Engineer: The target is a DUF1842 domain-containing protein from Pseudomonas: MNSTRIDPIRYLNGESSKFGKFTATTIVVRHPSYPPPHSELRIIGNTPYGGGAHGVILVIQRSEINIGKYQIAEKSDVTAIYGYGEPSYFDNNGTLEIEAFNSKDQYVKGRFSFTSEIADTTVNGEFEITGFERNQIEHPTLSSD

The starting design is a 72-residue minibinder: MKYILTLILRIQENGKLSAKAFVFNRPPTKEEVVEKIKKYFGEPEDFELADYVVVKLKNGDYVEVYIQKVKQ

Where do they meet?

Analyst: Mostly on the target's strands. Binder Ile4, Val23 and Val70 surround target Pro48, while binder Ile8, Leu17 and Ala19 cover target Ile57, Val59 and Ile81, respectively. Binder Tyr66 lies against target Val28, Arg30 and Ile44. All structures and outcomes here are predictions, not experimental findings.

Engineer: Each step changes the parent, the best binder so far. Is the valine 23 to isoleucine variant predicted to bind better?

Analyst: No, it is predicted far worse. Both residues rest on target Pro48, Gly51 and Gly52 and keep a backbone hydrogen bond to Gly51, so the contacts don't explain the loss.

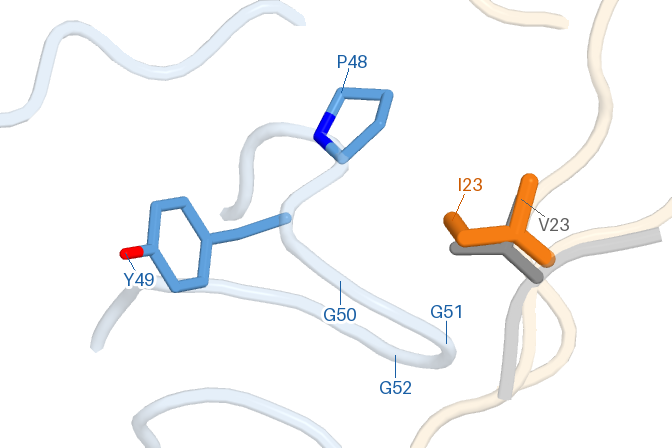
Valine 23 to isoleucine beside target Pro48, Gly51 and Gly52, with the old side chain gray, the new one orange and target residues blue. Throughout, dashed lines are the polar contacts of just the one model drawn; the discussion ignores those that don't recur across predictions.

Engineer: What is your estimate for alanine 21 to proline, glutamate 48 to valine and tyrosine 66 to alanine together?

Analyst: They weaken binding greatly, by this estimate, leaving no reliable docking. Binder Glu48 has no steady partner to lose, but Ala66 lacks the ring covering target Val28, Arg30 and Ile44, and proline may disrupt the binder's second strand. The blame can't be divided.

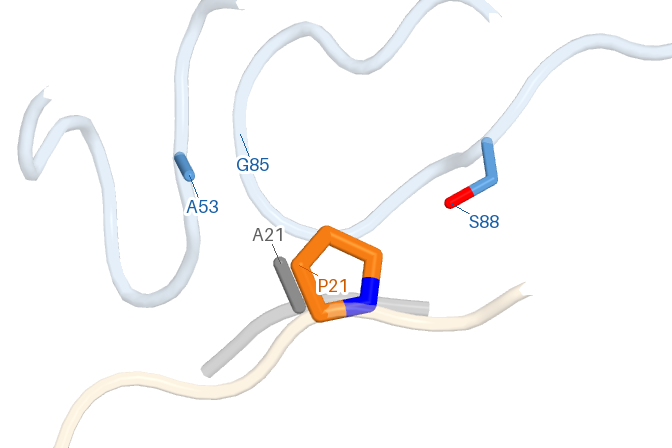
Alanine 21 to proline, with target Ala53, Gly85 and Ser88.

Engineer: Is binding tighter or looser with leucine 17 to aspartate and valine 53 to asparagine?

Analyst: Looser, as modelled. Leu17 sits against target Val59 and Thr79, whereas Asp17 only grazes target Ile81; a charge probably suits this largely nonpolar patch poorly. Binder Asn53 gains only glancing contacts. Binder Val23 also loses its packing against target Gly51, and binder Tyr52 against target Arg30.

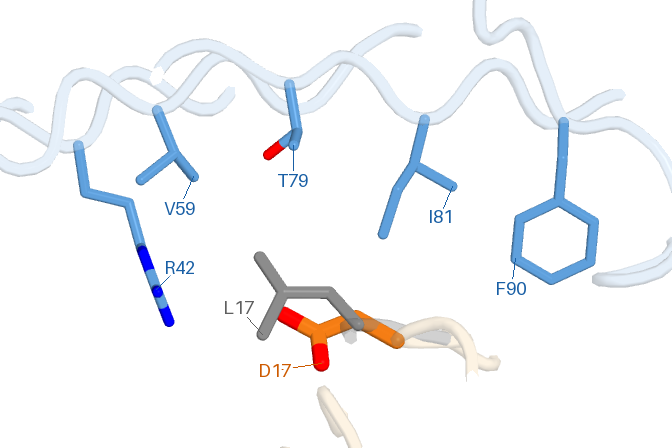
Leucine 17 to aspartate, with target Val59, Thr79 and Ile81.

Engineer: Can I order glutamine 68 to valine without losing binding?

Analyst: Yes, binding is expected to improve, and this becomes the parent. Either residue contacts target Thr26 and Val28. Valine favors strands and may match those neighbors' methyl groups better than a flexible, polar glutamine.

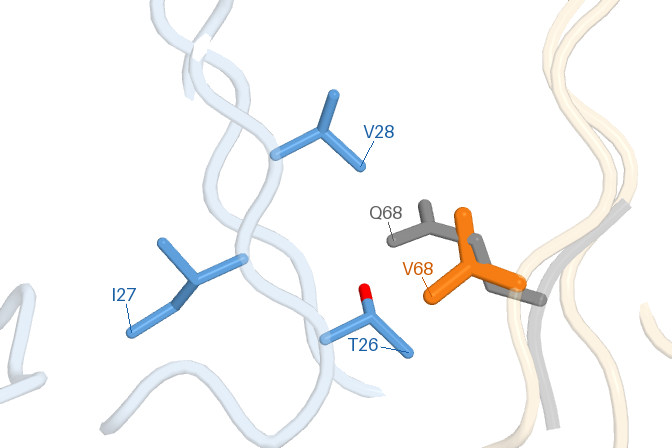
Glutamine 68 to valine, with target Thr26 and Val28.

Engineer: Hypothetically, would isoleucine 8 to leucine with arginine 10 to tyrosine make binding worse or better?

Analyst: Better, by prediction, and both carry forward. Binder Arg10 sits near the similarly charged target Arg42, while Tyr10 rests on target His38. Leu8 touches target Ile57 more lightly than Ile8 does. Relief of repulsion is plausible, but neither change is isolated.

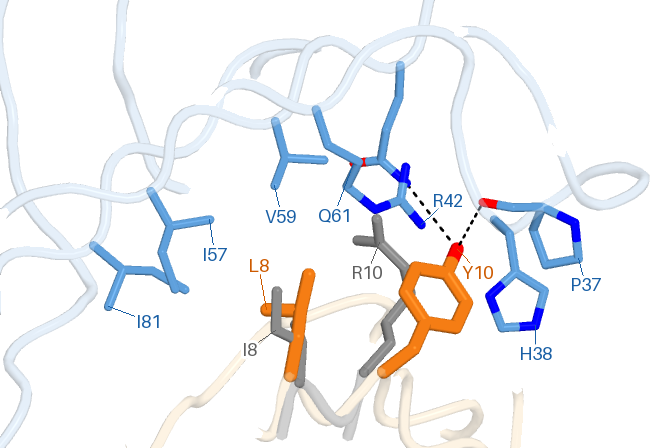
Isoleucine 8 to leucine and arginine 10 to tyrosine, with target His38, Arg42 and Ile57.

Engineer: Is alanine 19 to leucine predicted to give a better binder?

Analyst: No, it is predicted far worse, with no dependable placement. Ala19 nestles against target Ile81, and its backbone hydrogen-bonds to target Ser88. Leucine may be too bulky for that close approach.

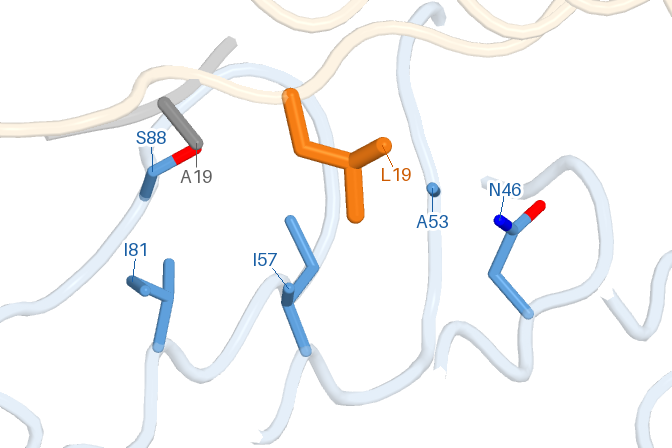
Alanine 19 to leucine, with target Ile57, Ile81 and Ser88.

Engineer: Does isoleucine 4 to asparagine strengthen, weaken or preserve binding?

Analyst: It weakens it sharply, by this estimate. Ile4 fits against target Thr26, Asn46, Thr47 and Pro48; Asn4 offers just a hydrogen bond to Asn46. The binder shifts, losing packing at target Gly51 and Thr26. That bond apparently can't replace a nonpolar anchor.

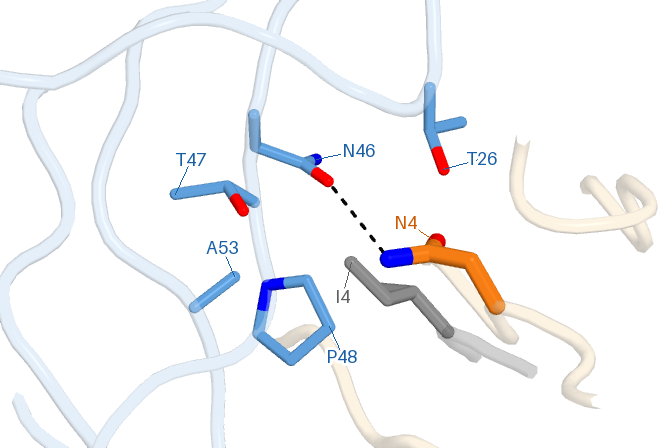
Isoleucine 4 to asparagine, with target Thr26, Asn46, Thr47 and Pro48.

Engineer: Relative to the parent, is alanine 21 to lysine tighter or looser?

Analyst: Much looser, as computed, and its position on the target becomes uncertain. Ala21 skims target Gly51, Gly52, Ala53 and Gly85, where a long, charged side chain probably finds little room or compensation.

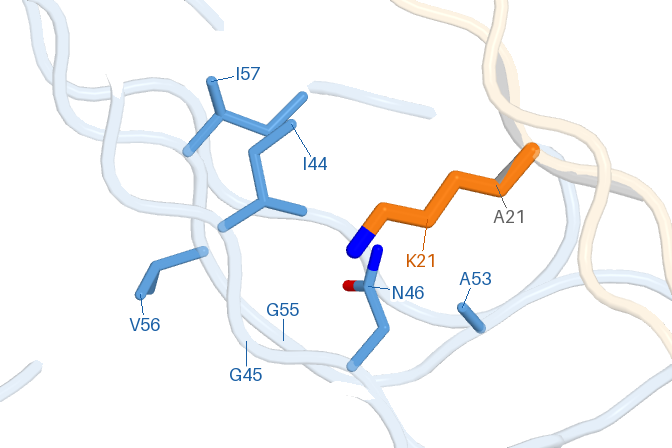
Alanine 21 to lysine, laid onto the parent's pose, with target Asn46, Ala53 and Ile57.

Engineer: Can I safely order alanine 19 to phenylalanine, alanine 21 to leucine and valine 70 to isoleucine together?

Analyst: No, predicted binding drops steeply, and no convincing complex emerges. Each adds bulk: position 19 by target Ile81, 21 by target Ala53, and 70 by target Thr26 and Pro48. Crowding at 19 would fit the earlier leucine result, though any could contribute.

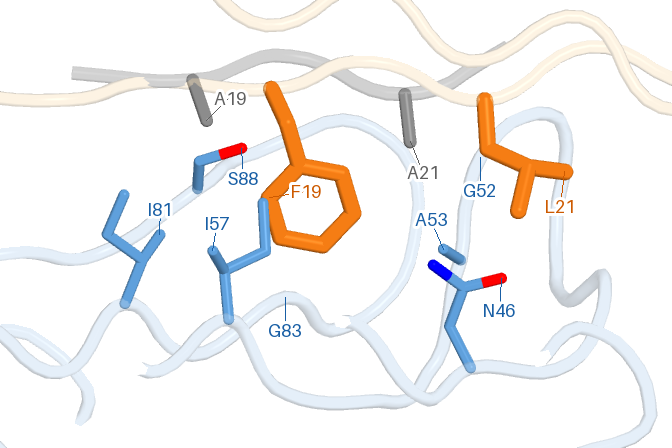
Alanine 19 to phenylalanine and alanine 21 to leucine, with target Ala53, Ile57 and Ile81.

Engineer: Would alanine 19 to methionine make binding worse or better?

Analyst: Far worse, as modelled. Yet Met19 reaches target Ile57 and Ile81 and bonds to the backbone of target Ser88. Its neighbors gain contacts with target Ile81, Pro87 and Phe90, while binder Val23 loses packing against target Gly51. Perhaps the added bulk unseats the strand's other end.

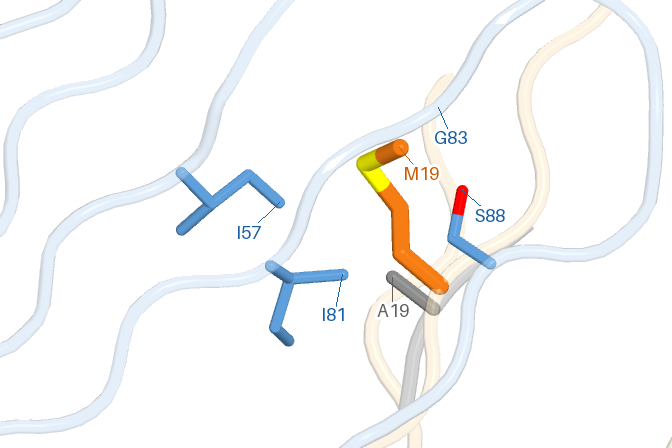
Alanine 19 to methionine, with target Ile57, Ile81 and Ser88.

Engineer: Is tyrosine 10 to phenylalanine predicted to bind better?

Analyst: No, it is predicted comparable, so Tyr10 stays. The ring trades contact with target His38 for target Arg42, and the hydroxyl seems dispensable.

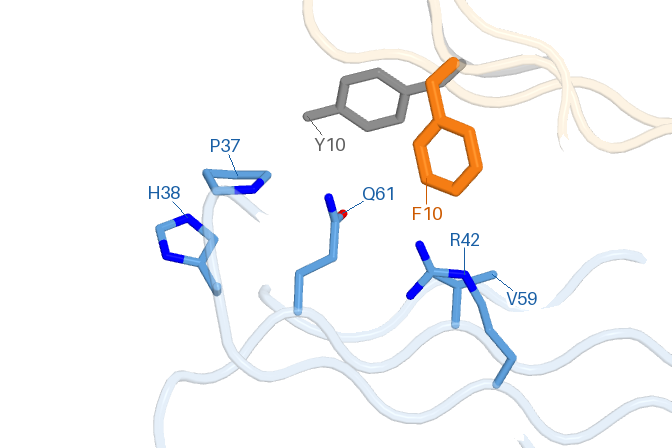
Tyrosine 10 to phenylalanine, with target His38 and Arg42.

Engineer: What do you estimate for glutamine 12 to leucine, tyrosine 62 to glutamine and lysine 69 to leucine?

Analyst: They preserve binding, by this estimate, and the parent stands. Before and after, binder positions 12 and 62 lack lasting target contacts, and 69 merely brushes target Thr25 and Thr26.

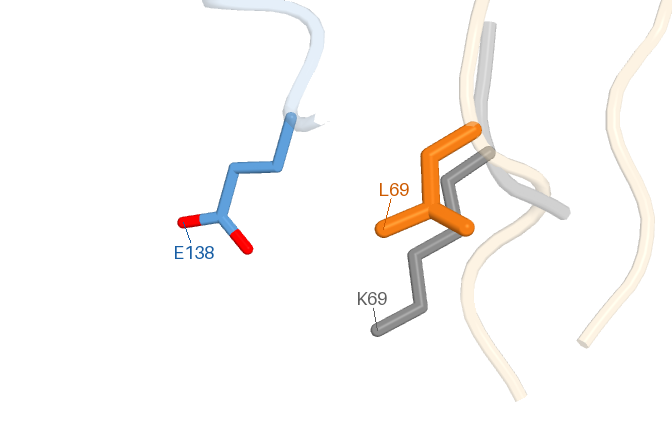
Lysine 69 to leucine, with target Glu138.

Engineer: Is valine 70 to isoleucine alone tighter or looser?

Analyst: Looser, by prediction. Both contact target Thr26 and Pro48, but binder Lys71 loses its backbone hydrogen bond with target Thr25. The extra carbon may nudge the backbones apart.

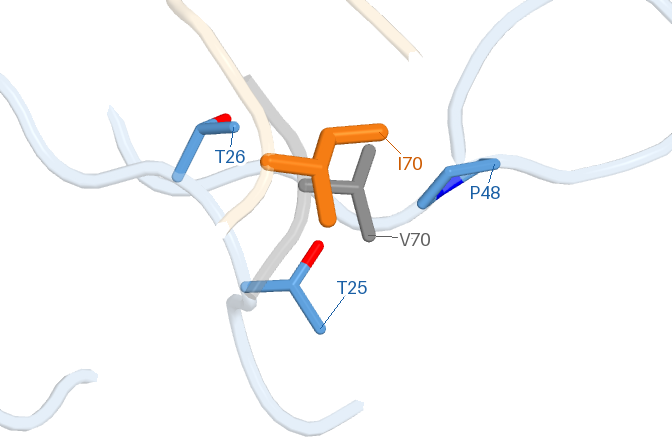
Valine 70 to isoleucine, with target Thr25, Thr26 and Pro48.

Engineer: Can I order tyrosine 10 to arginine, alanine 19 to glutamate and phenylalanine 22 to proline without losing binding?

Analyst: No, a large drop is predicted, with no trustworthy docking. Arg10 gives up the ring on target His38, and Glu19 would bring bulk and charge to target Ile81. Phe22 only grazes target Gly51 and Gly52, but proline could distort its strand. Any of these might be responsible.

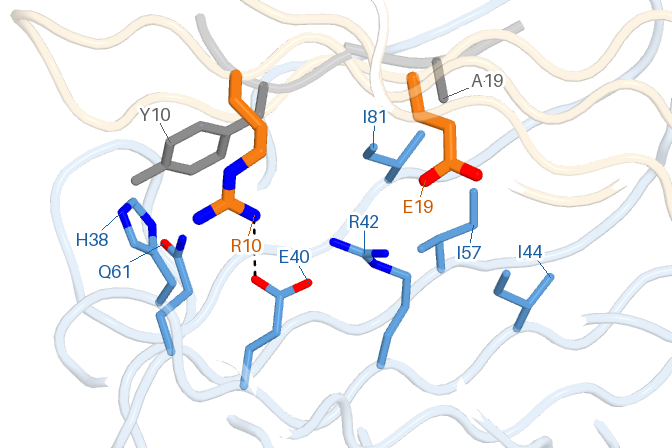
Tyrosine 10 to arginine and alanine 19 to glutamate, with target His38, Arg42 and Ile81.

Engineer: Would lysine 2 to glutamine, alanine 21 to asparagine and phenylalanine 22 to leucine make binding worse or better?

Analyst: Better, as computed, and all three join the parent. Gln2 settles onto target Pro48, which Lys2 hardly reaches. Asn21 replaces alanine's faint contacts with a hydrogen bond to target Asn46 and packing against target Ala53. Position 22 stays peripheral. Asn21 is an appealing explanation, but it isn't isolated.

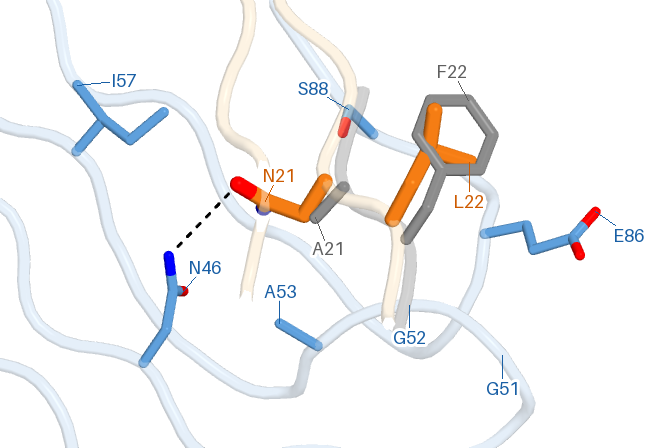
Alanine 21 to asparagine and phenylalanine 22 to leucine, with target Asn46, Gly52 and Ala53.

Engineer: Is glutamine 2 to lysine with valine 23 to leucine predicted better?

Analyst: No, it is predicted comparable, so the parent stays. Lys2 lets go of target Pro48, while Leu23 keeps valine's contacts and its backbone bond to target Gly51. Unless the effects cancel, Gln2 matters little, and size alone doesn't explain isoleucine's earlier result at 23.

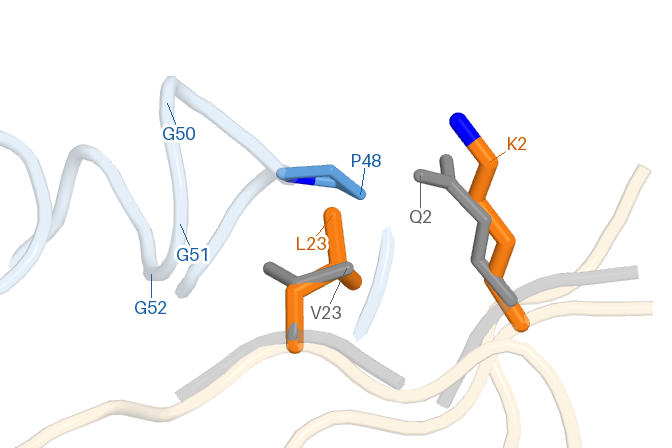
Valine 23 to leucine and glutamine 2 to lysine, with target Pro48, Gly51 and Gly52.

Engineer: What is your estimate for asparagine 21 to alanine, leucine 22 to phenylalanine and valine 68 to glutamine?

Analyst: They weaken binding, by this estimate. Ala21 forfeits the bond to target Asn46, and binder Leu8 loses the packing it has in this parent against target Ile57. Positions 22 and 68 keep their contacts. Since Val68 helps by itself in an earlier step, the loss can't be pinned on 21 alone.

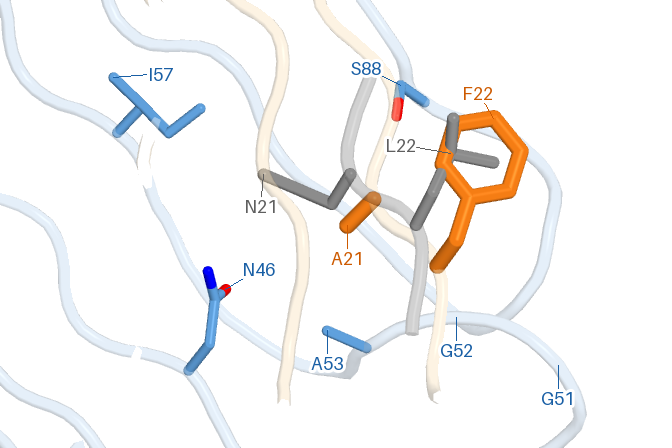
Asparagine 21 to alanine and leucine 22 to phenylalanine, with target Asn46, Ala53 and Ile57.

Engineer: Which design is best overall?

Analyst: The one carrying Gln2, Leu8, Tyr10, Asn21, Leu22 and Val68, with a confidently modelled interface and far better predicted binding than the start: MQYILTLLLYIQENGKLSAKNLVFNRPPTKEEVVEKIKKYFGEPEDFELADYVVVKLKNGDYVEVYIVKVKQ

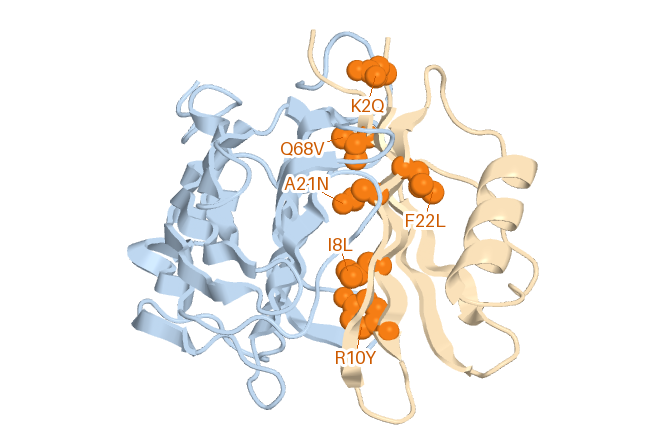
The final complex, with the target pale blue, the binder pale orange and side chains that differ from the start as orange spheres.

Engineer: What does this target want from a binder?

Analyst: The predictions favor closely fitted nonpolar side chains: binder Ile4, Val23 and Val70 around target Pro48, Leu17 on target Val59 and Thr79, Val68 on target Thr26 and Val28, and a small Ala19 against target Ile81. Backbone hydrogen bonds reach target Thr25, Gly51 and Ser88. Binder Tyr66 covers target Val28, Arg30 and Ile44, and binder Glu64 forms a salt bridge with target Arg42, though neither is changed alone.

More tentatively, they favor an uncharged aromatic ring at binder position 10 and asparagine at 21, facing target Asn46. They disfavor enlarging Ala19, asparagine at 4, lysine at 21 and isoleucine at 23 or 70. The combined changes also caution against aspartate at 17 and proline in the binder's second strand.